# Mutations in a helical minibinder against SdpR

A tryptophan near the N-terminus marks the binding site on SdpR, a transcriptional repressor from Nitrososphaeraceae. The site joins that helical region to a later helical stretch rich in aromatic residues. No binder described here was made or assayed, and all structures and binding effects are predictions.

Target sequence: MTGSLWKALAEDNRRRILLLLREHEMYPTEIAKHFDTTLAAVSTNLRILKDADLIKETREGQKKRYSINPKTTMEIKDFFDKMWGQSLEDLKVFVEEKSNKEKEKK

Starting minibinder, 78 residues: SSEILRRLIRPIVRRFVRAFESSGFSDPEEREDFFEVMSAFLMKGLRAVAPELGYTEQEVDDAVIEVIDEMRAIYSAR

Folding the sequences together gives this model.
């Protein structure tokens, strides 16, 4: 993974845009409705995400539609899932042990 | 923030940081960007289990921030 990838993901609104685009393709005006910000700020964030190869742009005449890039986003998902998967097992054991101790106090 | 929760979180943060270091990146700006992404990922994941752990979302967020700040201090000493 490259440094431009981490920079693109480091801002909260850009991560929220990615979550929206996982549901379906959107125009910038549709994306902007989910944020208390200007269309210009949304367009800047979309450019940063596109330059990091996290999203794809499709021309429809004078309009542009955006969608998730499945290859790049799957690589990121795989990175975090591998590390999180072991951590979830540790949390599961911790939760079970805490629950058992509470039942024993009854 | 909760000491018990921070003790749970520290090994998780160390695993993520070791994976990032293994990728060969050492640029301080990139490391800070990674810390921001890691923070967001951990908060989302831990908030999903917070009720079962007996913690609020605020307690989760505070503990994640404090552990990541500990890691930042370690890198500043290098």
């Amino acid at each position: 993974m490259t440094g431009s990838l981490w920079k693109a993901l480091a801002e909260d609104n850009r991560r929220r845009i990615l979550l929206l685009l996982r549901e379906h393709e959107m125009y910038p005006t549709e994306i902007a409705k989910h944020f208390d910000t200007t269309l210009a700020a949304v367009s800047t964030n979309l450019r940063i995400l596109k330059d990091a190869d996290l999203i794809k742009e499709t021309r429809e005449g004078q309009k542009k539609r955006y969608s998730i890039n499945p290859k790049t986003t799957m690589e990121i998902k795989d990175f975090f899932d591998k590390m999180w998967g072991q951590s979830l097992e540790d949390l599961k054991v911790f939760v079970e042990e805490k629950s058992n101790k509470e039942k024993e106090k009854k | 923030s909760s000491e018990i929760l921070r003790r749970l979180i520290r090994p998780i943060v160390r695993r993520f940081v070791r994976a990032f270091e293994s990728s060969g990146f050492s640029d301080p700006e990139e490391r800070e960007d990674f810390f921001e992404v890691m923070s967001a990922f951990l908060m989302k994941g831990l908030r999903a289990v917070a009720p079962e752990l007996g913690y609020t979302e605020q307690e989760v967020d505070d503990a994640v921030i404090e552990v990541i700040d500990e890691m930042r201090a370690i890198y500043s000493a290098r």

The binder met the site mainly through its first two helices. Helix 1 ran along the target from F79 to F94, while helix 2 reached from target W6 and A10 across to W84 and F94. A script chose the mutations, and each trial was compared with the parent, meaning the best design up to that point. Mutated positions always belong to the binder.

## Trial 1: F34->E

F34, in helix 2, lay against target W6 and F79. With glutamate there, the design was a far poorer predicted binder. No reliable pose emerged, so its contacts could not be read. Replacing a ring between aromatic neighbours with a carboxylate probably removed hydrophobic packing and put a charge where it was costly to bury.

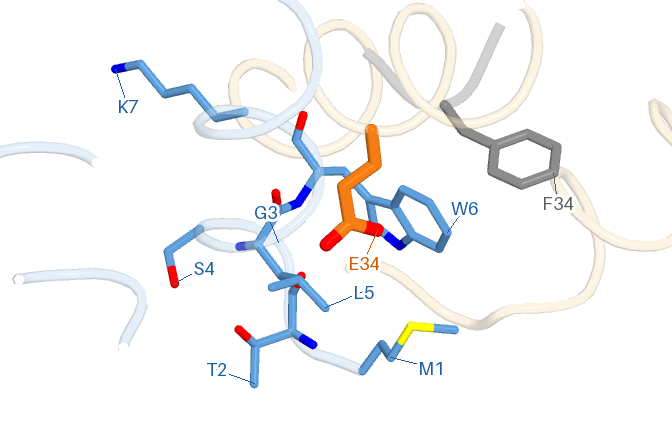
F34->E laid onto the parent's pose near target G3, L5, W6 and K7, with the old side chain gray, the new one orange and target residues blue. Only one of the repeated predictions is pictured each time, with dashes for its possible hydrogen bonds; the description keeps to bonds found in a majority of the models.

## Trial 2: E30->T

E30, in helix 2, touched target G3 and W6 and hydrogen-bonded to the G3 backbone. The modelled interaction became stronger with threonine, and this variant became the parent. T30 kept the W6 contact without the hydrogen bond, and binder F25 gained a contact with target G3. A compact, uncharged side chain may have fitted better beside the tryptophan.

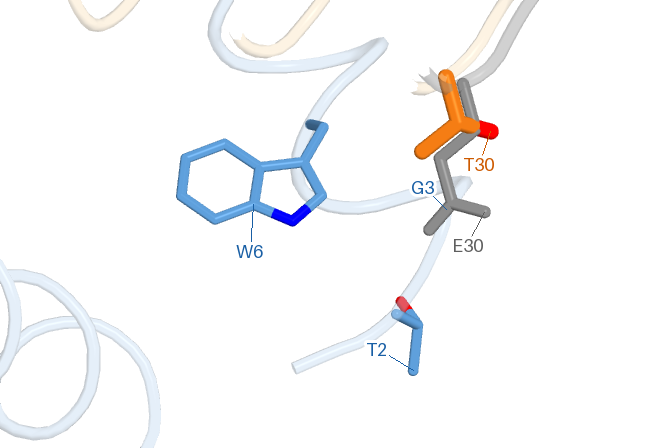
E30->T with target T2, G3 and W6.

## Trial 3: F25->G/D33->G

The loop residue F25 rested on target M1, T2 and G3, while D33 in helix 2 met target W6, K7 and A10. The double mutant was a poorer predicted binder and was dropped. G25 had no consistent contact and G33 only grazed W6 and A10, although binder E29 reached target K7 and binder T30 reached G3. Lost packing or a more flexible helix could explain the result, but the mutations were not tested separately.

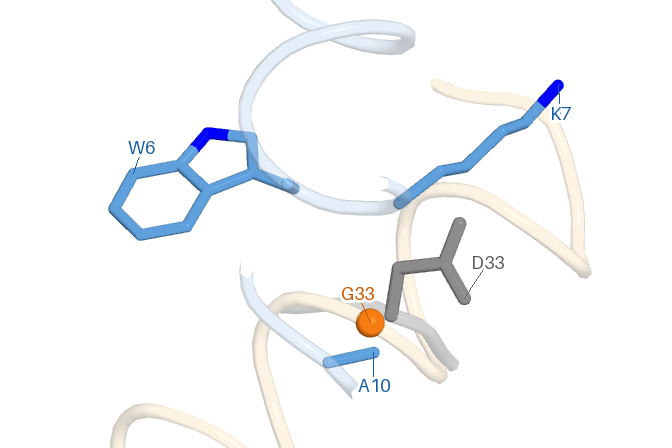
D33->G with target W6, K7 and A10.

## Trial 4: R15->Y/E36->L

Binder R15, in helix 1, touched target M83 and Q86, hydrogen-bonded to S87 and formed a salt bridge with D90. E36, in helix 2, lay against target A10. Together the mutations made the modelled interaction much weaker. Y15 retained only M83, while L36 still met A10. Binder F16 gained target F79, and binder A19 lost M83. The missing polar bonds at position 15 were a plausible cause, though L36 may have contributed.

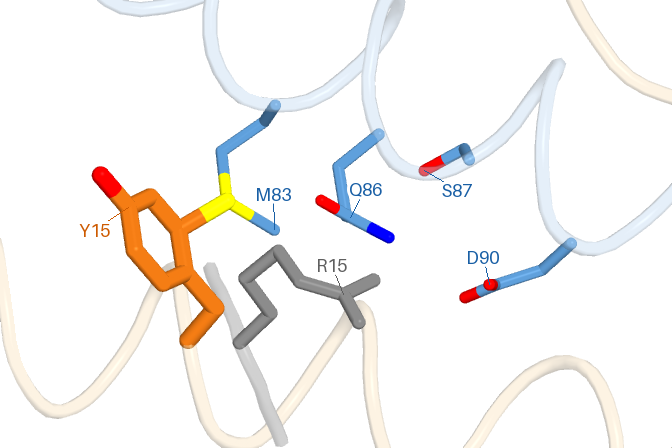
R15->Y with target M83, Q86, S87 and D90.

## Trial 5: P11->K

P11, in helix 1, had no consistent contact with the target. Lysine at this position gave a poorer predicted binder, and proline was retained. K11 did reach target D90 and formed a salt bridge with it, so the contacts did not explain the decline. Binder R15 already paired with D90, and another positive charge there may have had little to offer.

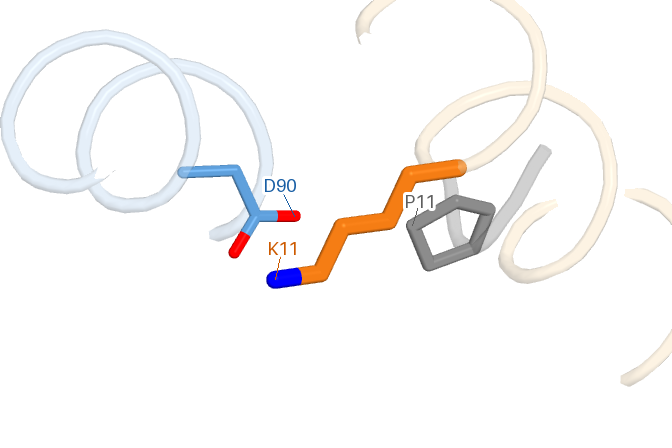
P11->K with target D90.

## Trial 6: F41->L/L46->N

In helix 2, F41 sat against target F80 and W84, and L46 also touched W84. The modelled interaction weakened sharply when both were replaced, and the variant could not be placed on the target with confidence. A smaller side chain at 41 and a polar one at 46 probably left this aromatic patch poorly covered, but their separate effects were unknown.

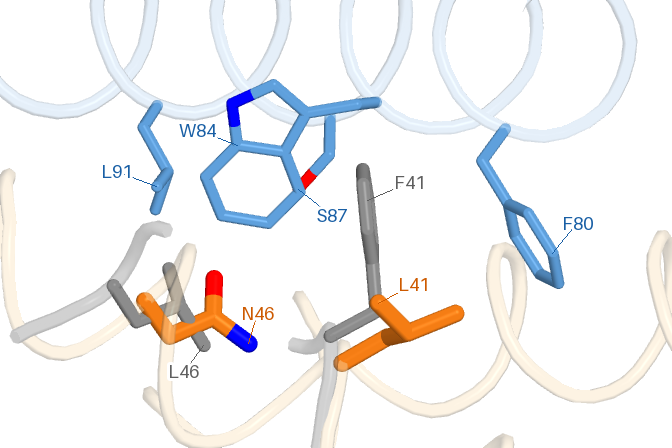
F41->L/L46->N with target F80, W84, S87 and L91.

## Trial 7: R15->Q

This trial changed binder R15 alone, the residue that engaged target M83, Q86, S87 and D90. The glutamine variant was a poorer predicted binder. Q15 kept the M83 contact and the S87 hydrogen bond but lost Q86 and the D90 salt bridge. Binder L8 also lost target D90, and binder Y55 lost F94. As with tyrosine, a neutral side chain apparently could not replace arginine's pairing with the aspartate.

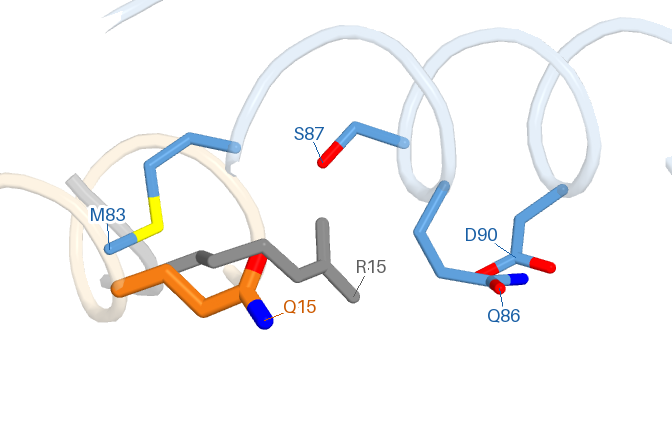
R15->Q with target M83, Q86, S87 and D90.

## Trial 8: V37->M

V37, in helix 2, nestled among target W6, L9 and F80. Methionine produced a far poorer predicted binder, for which no dependable pose was found. Both residues are hydrophobic, so shape was the likelier problem: a space suited to short, branched valine may have had no room for a longer chain.

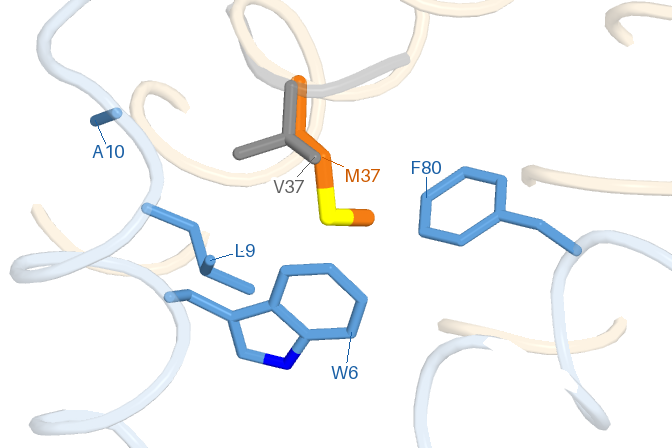
V37->M laid onto the parent's pose, with target W6, L9, A10 and F80.

## Trial 9: L53->D

L53, late in helix 2, leaned on target F94. The modelled interaction grew weaker with aspartate. D53 made a backbone hydrogen bond to target K98 but left F94, and the contacts of binder L8 with D90 and binder Y55 with F94 also disappeared. Nonpolar cover for the phenylalanine seemed to be worth more than a negative charge near the lysine.

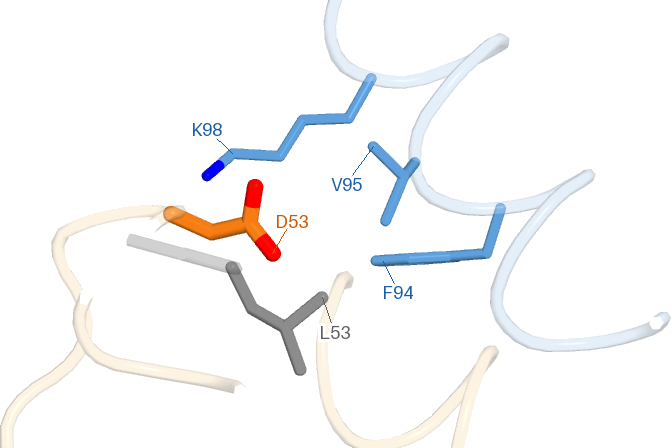
L53->D with target F94, V95 and K98.

## Trial 10: F16->R

F16, in helix 1, contacted target F80 and M83. Arginine made the design a poorer predicted binder. R16 lay along F79, K82 and M83 and hydrogen-bonded to the F79 backbone, but no longer reached F80. Binder I12, M38 and L42 gained target M83, while binder A19 lost it and binder F41 lost W84. These new contacts probably did not make up for taking a nonpolar ring out of a hydrophobic patch.

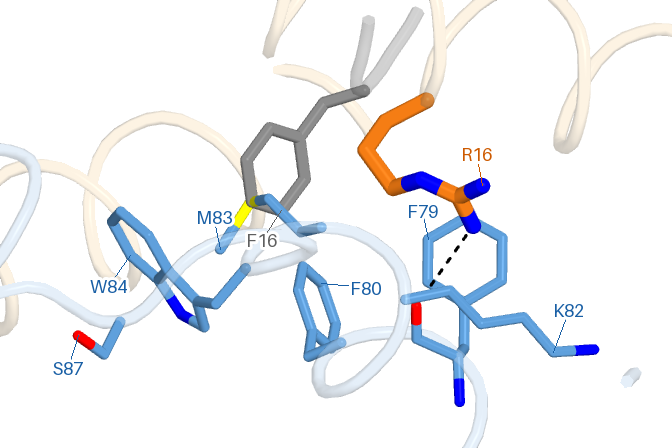
F16->R with target F79, F80, K82, M83 and W84.

## Trial 11: L8->M

L8, in helix 1, touched target D90, L91 and F94. Methionine left the modelled interaction essentially unchanged, and the parent was kept. M8 still met L91 and F94, although it lost D90 and binder Y55 lost F94. This position appeared to accept either hydrophobic side chain, in contrast to position 37.

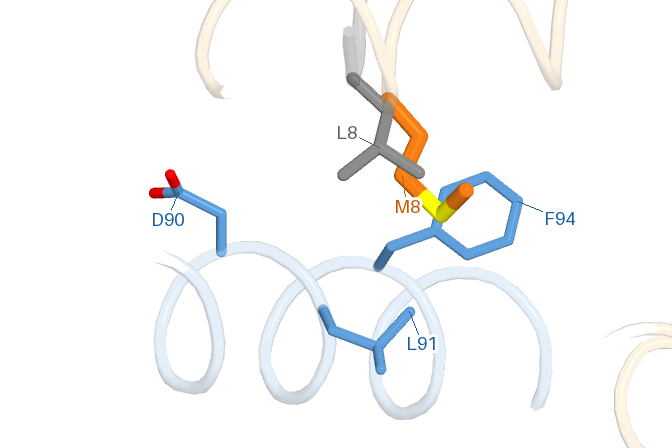
L8->M with target D90, L91 and F94.

## Trial 12: E36->N

E36 rested on target A10 in the parent, and in the starting design it had also formed a salt bridge with the target's own R15. The asparagine variant was a poorer predicted binder. N36 only brushed A10, while binder Y55 gained target K98 and binder L8 lost D90. Shorter reach or the loss of negative charge near the target arginine may have mattered. The charge had also been absent in the leucine-containing double mutant.

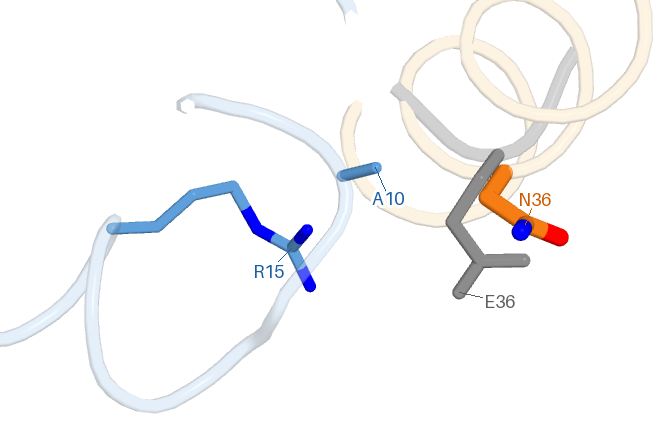
E36->N with target A10 and R15.

## Trial 13: R15->N

Binder R15, with its bonds to target S87 and D90 and its contacts with M83 and Q86, was next replaced by asparagine. The modelled interaction became weaker. N15 made only slight contact with M83. Binder L53 gained target V95, but binder L8 lost D90 and Y55 lost F94. Tyrosine, glutamine and asparagine had all given up the salt bridge, suggesting that this position needed both length and positive charge.

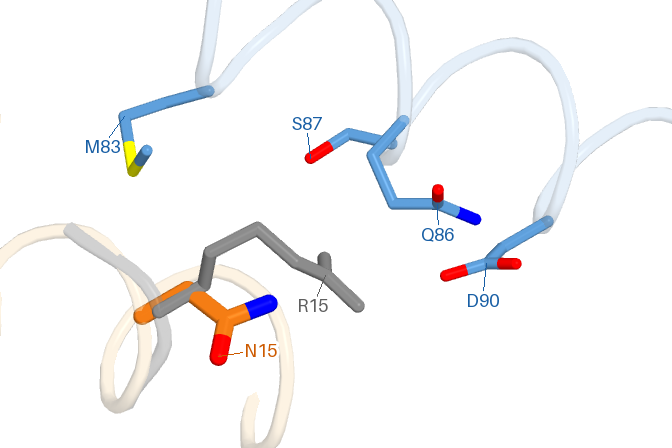
R15->N with target M83, Q86, S87 and D90.

## Trial 14: A19->G/F25->E

A19, in helix 1, touched target F79 and M83, and the loop residue F25 lay on target M1, T2 and G3. This pair of mutations yielded a better predicted binder, and both were carried forward. G19 only skimmed F79 and M83, and E25 scarcely met G3. Elsewhere, binder I12 gained target D90, F16 gained W84 and T30 gained G3. Less bulk may have let the helices settle differently, though neither mutation could be credited alone. F25 was evidently dispensable here, making D33->G the likelier culprit in trial 3.

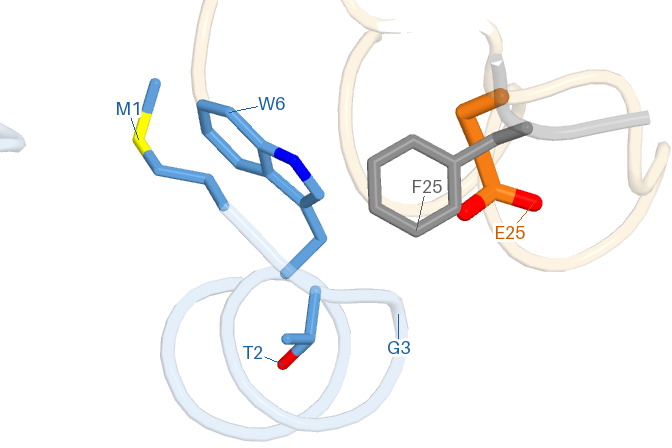
F25->E with target M1, T2, G3 and W6.

## Trial 15: F16->H

In the new parent, binder F16 contacted target F80, M83 and W84. With histidine, the modelled interaction was much weaker. H16 touched F79 and M83 but neither F80 nor W84. Binder R15 lost its bonds to S87 and D90, and I12 lost D90, although I12, V37 and L53 gained target M83, A10 and V95, respectively. Like arginine, the polar imidazole failed to hold F80, which suggested a need for hydrophobicity as well as a ring shape.

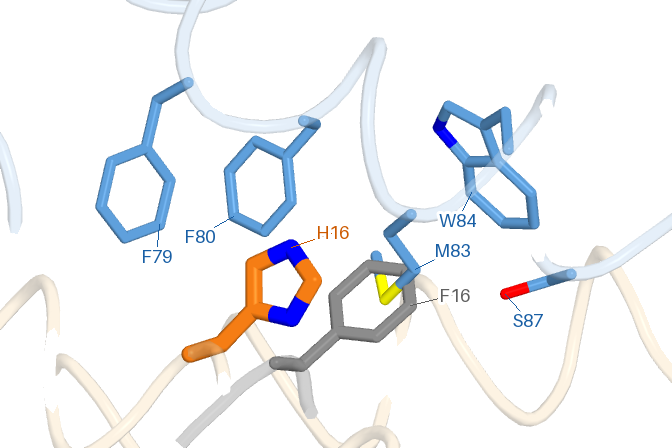
F16->H with target F79, F80, M83, W84 and S87.

## Trial 16: G45->K

G45, in helix 2, made only glancing contact with target W84. The lysine variant was a better predicted binder and became the parent. K45 lay against W84, where its methylene groups could cover the indole while its charged tip could remain near solvent. Replacing glycine may also have steadied the helix.

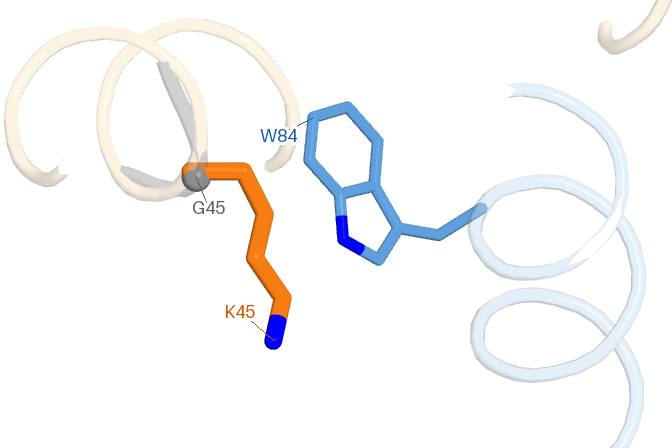
G45->K with target W84.

## Trial 17: K45->L

Binder K45, which rested against target W84, was changed to leucine. The modelled interaction became weaker, so lysine stayed. L45 still touched W84, and the contacts alone did not explain the difference. Lysine's flexibility or an attraction between its charge and the aromatic ring may have helped, since hydrophobic contact and helix formation would also have been available to leucine.

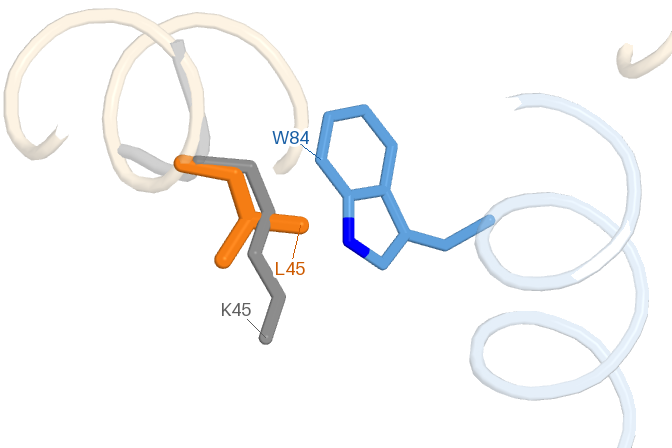
K45->L with target W84.

## The final design and what SdpR favors

The best design was the variant from trial 16, carrying A19->G/F25->E/E30->T/G45->K. It was a far better predicted binder than the starting design, and its interface was modelled with confidence.

Final sequence: SSEILRRLIRPIVRRFVRGFESSGESDPETREDFFEVMSAFLMKKLRAVAPELGYTEQEVDDAVIEVIDEMRAIYSAR

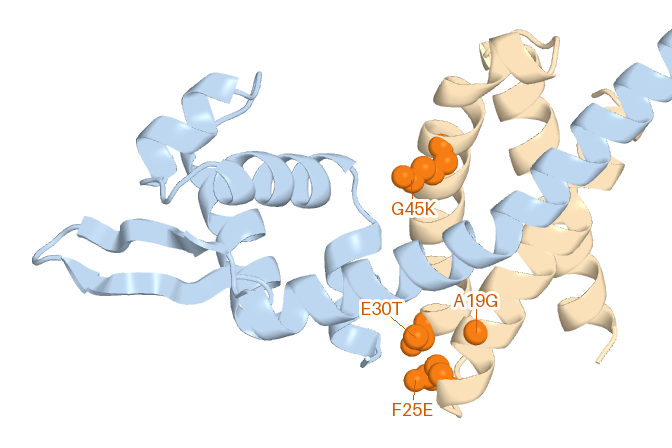
The final complex, with the target pale blue, the binder pale orange and side chains that differ from the start shown as orange spheres.

The predictions favored a hydrophobic centre with closely matched shapes. Binder F34 lay against target W6 and F79, small V37 fitted among W6, L9 and F80, and F16 covered F80, M83 and W84. Binder F41 and L46, tested only together, also met W84. Farther along, target F94 favored nonpolar partners, with leucine at binder position 53 and either leucine or methionine at 8.

Around this centre, the predictions favored arginine at binder position 15 for target S87 and D90, lysine at 45 beside W84, threonine at 30 beside W6, and glutamate at 36 near A10. Aspartate at 33 was probably worth keeping, and glycine at 19 with glutamate at 25 was favored as a pair.

They disfavored polar or charged replacements at 16, 34 and 53, a longer side chain at 37, and neutral residues at 15. An added salt bridge, as from lysine at 11, or a more hydrophobic side chain, as with leucine at 45, was not enough to strengthen the modelled interaction.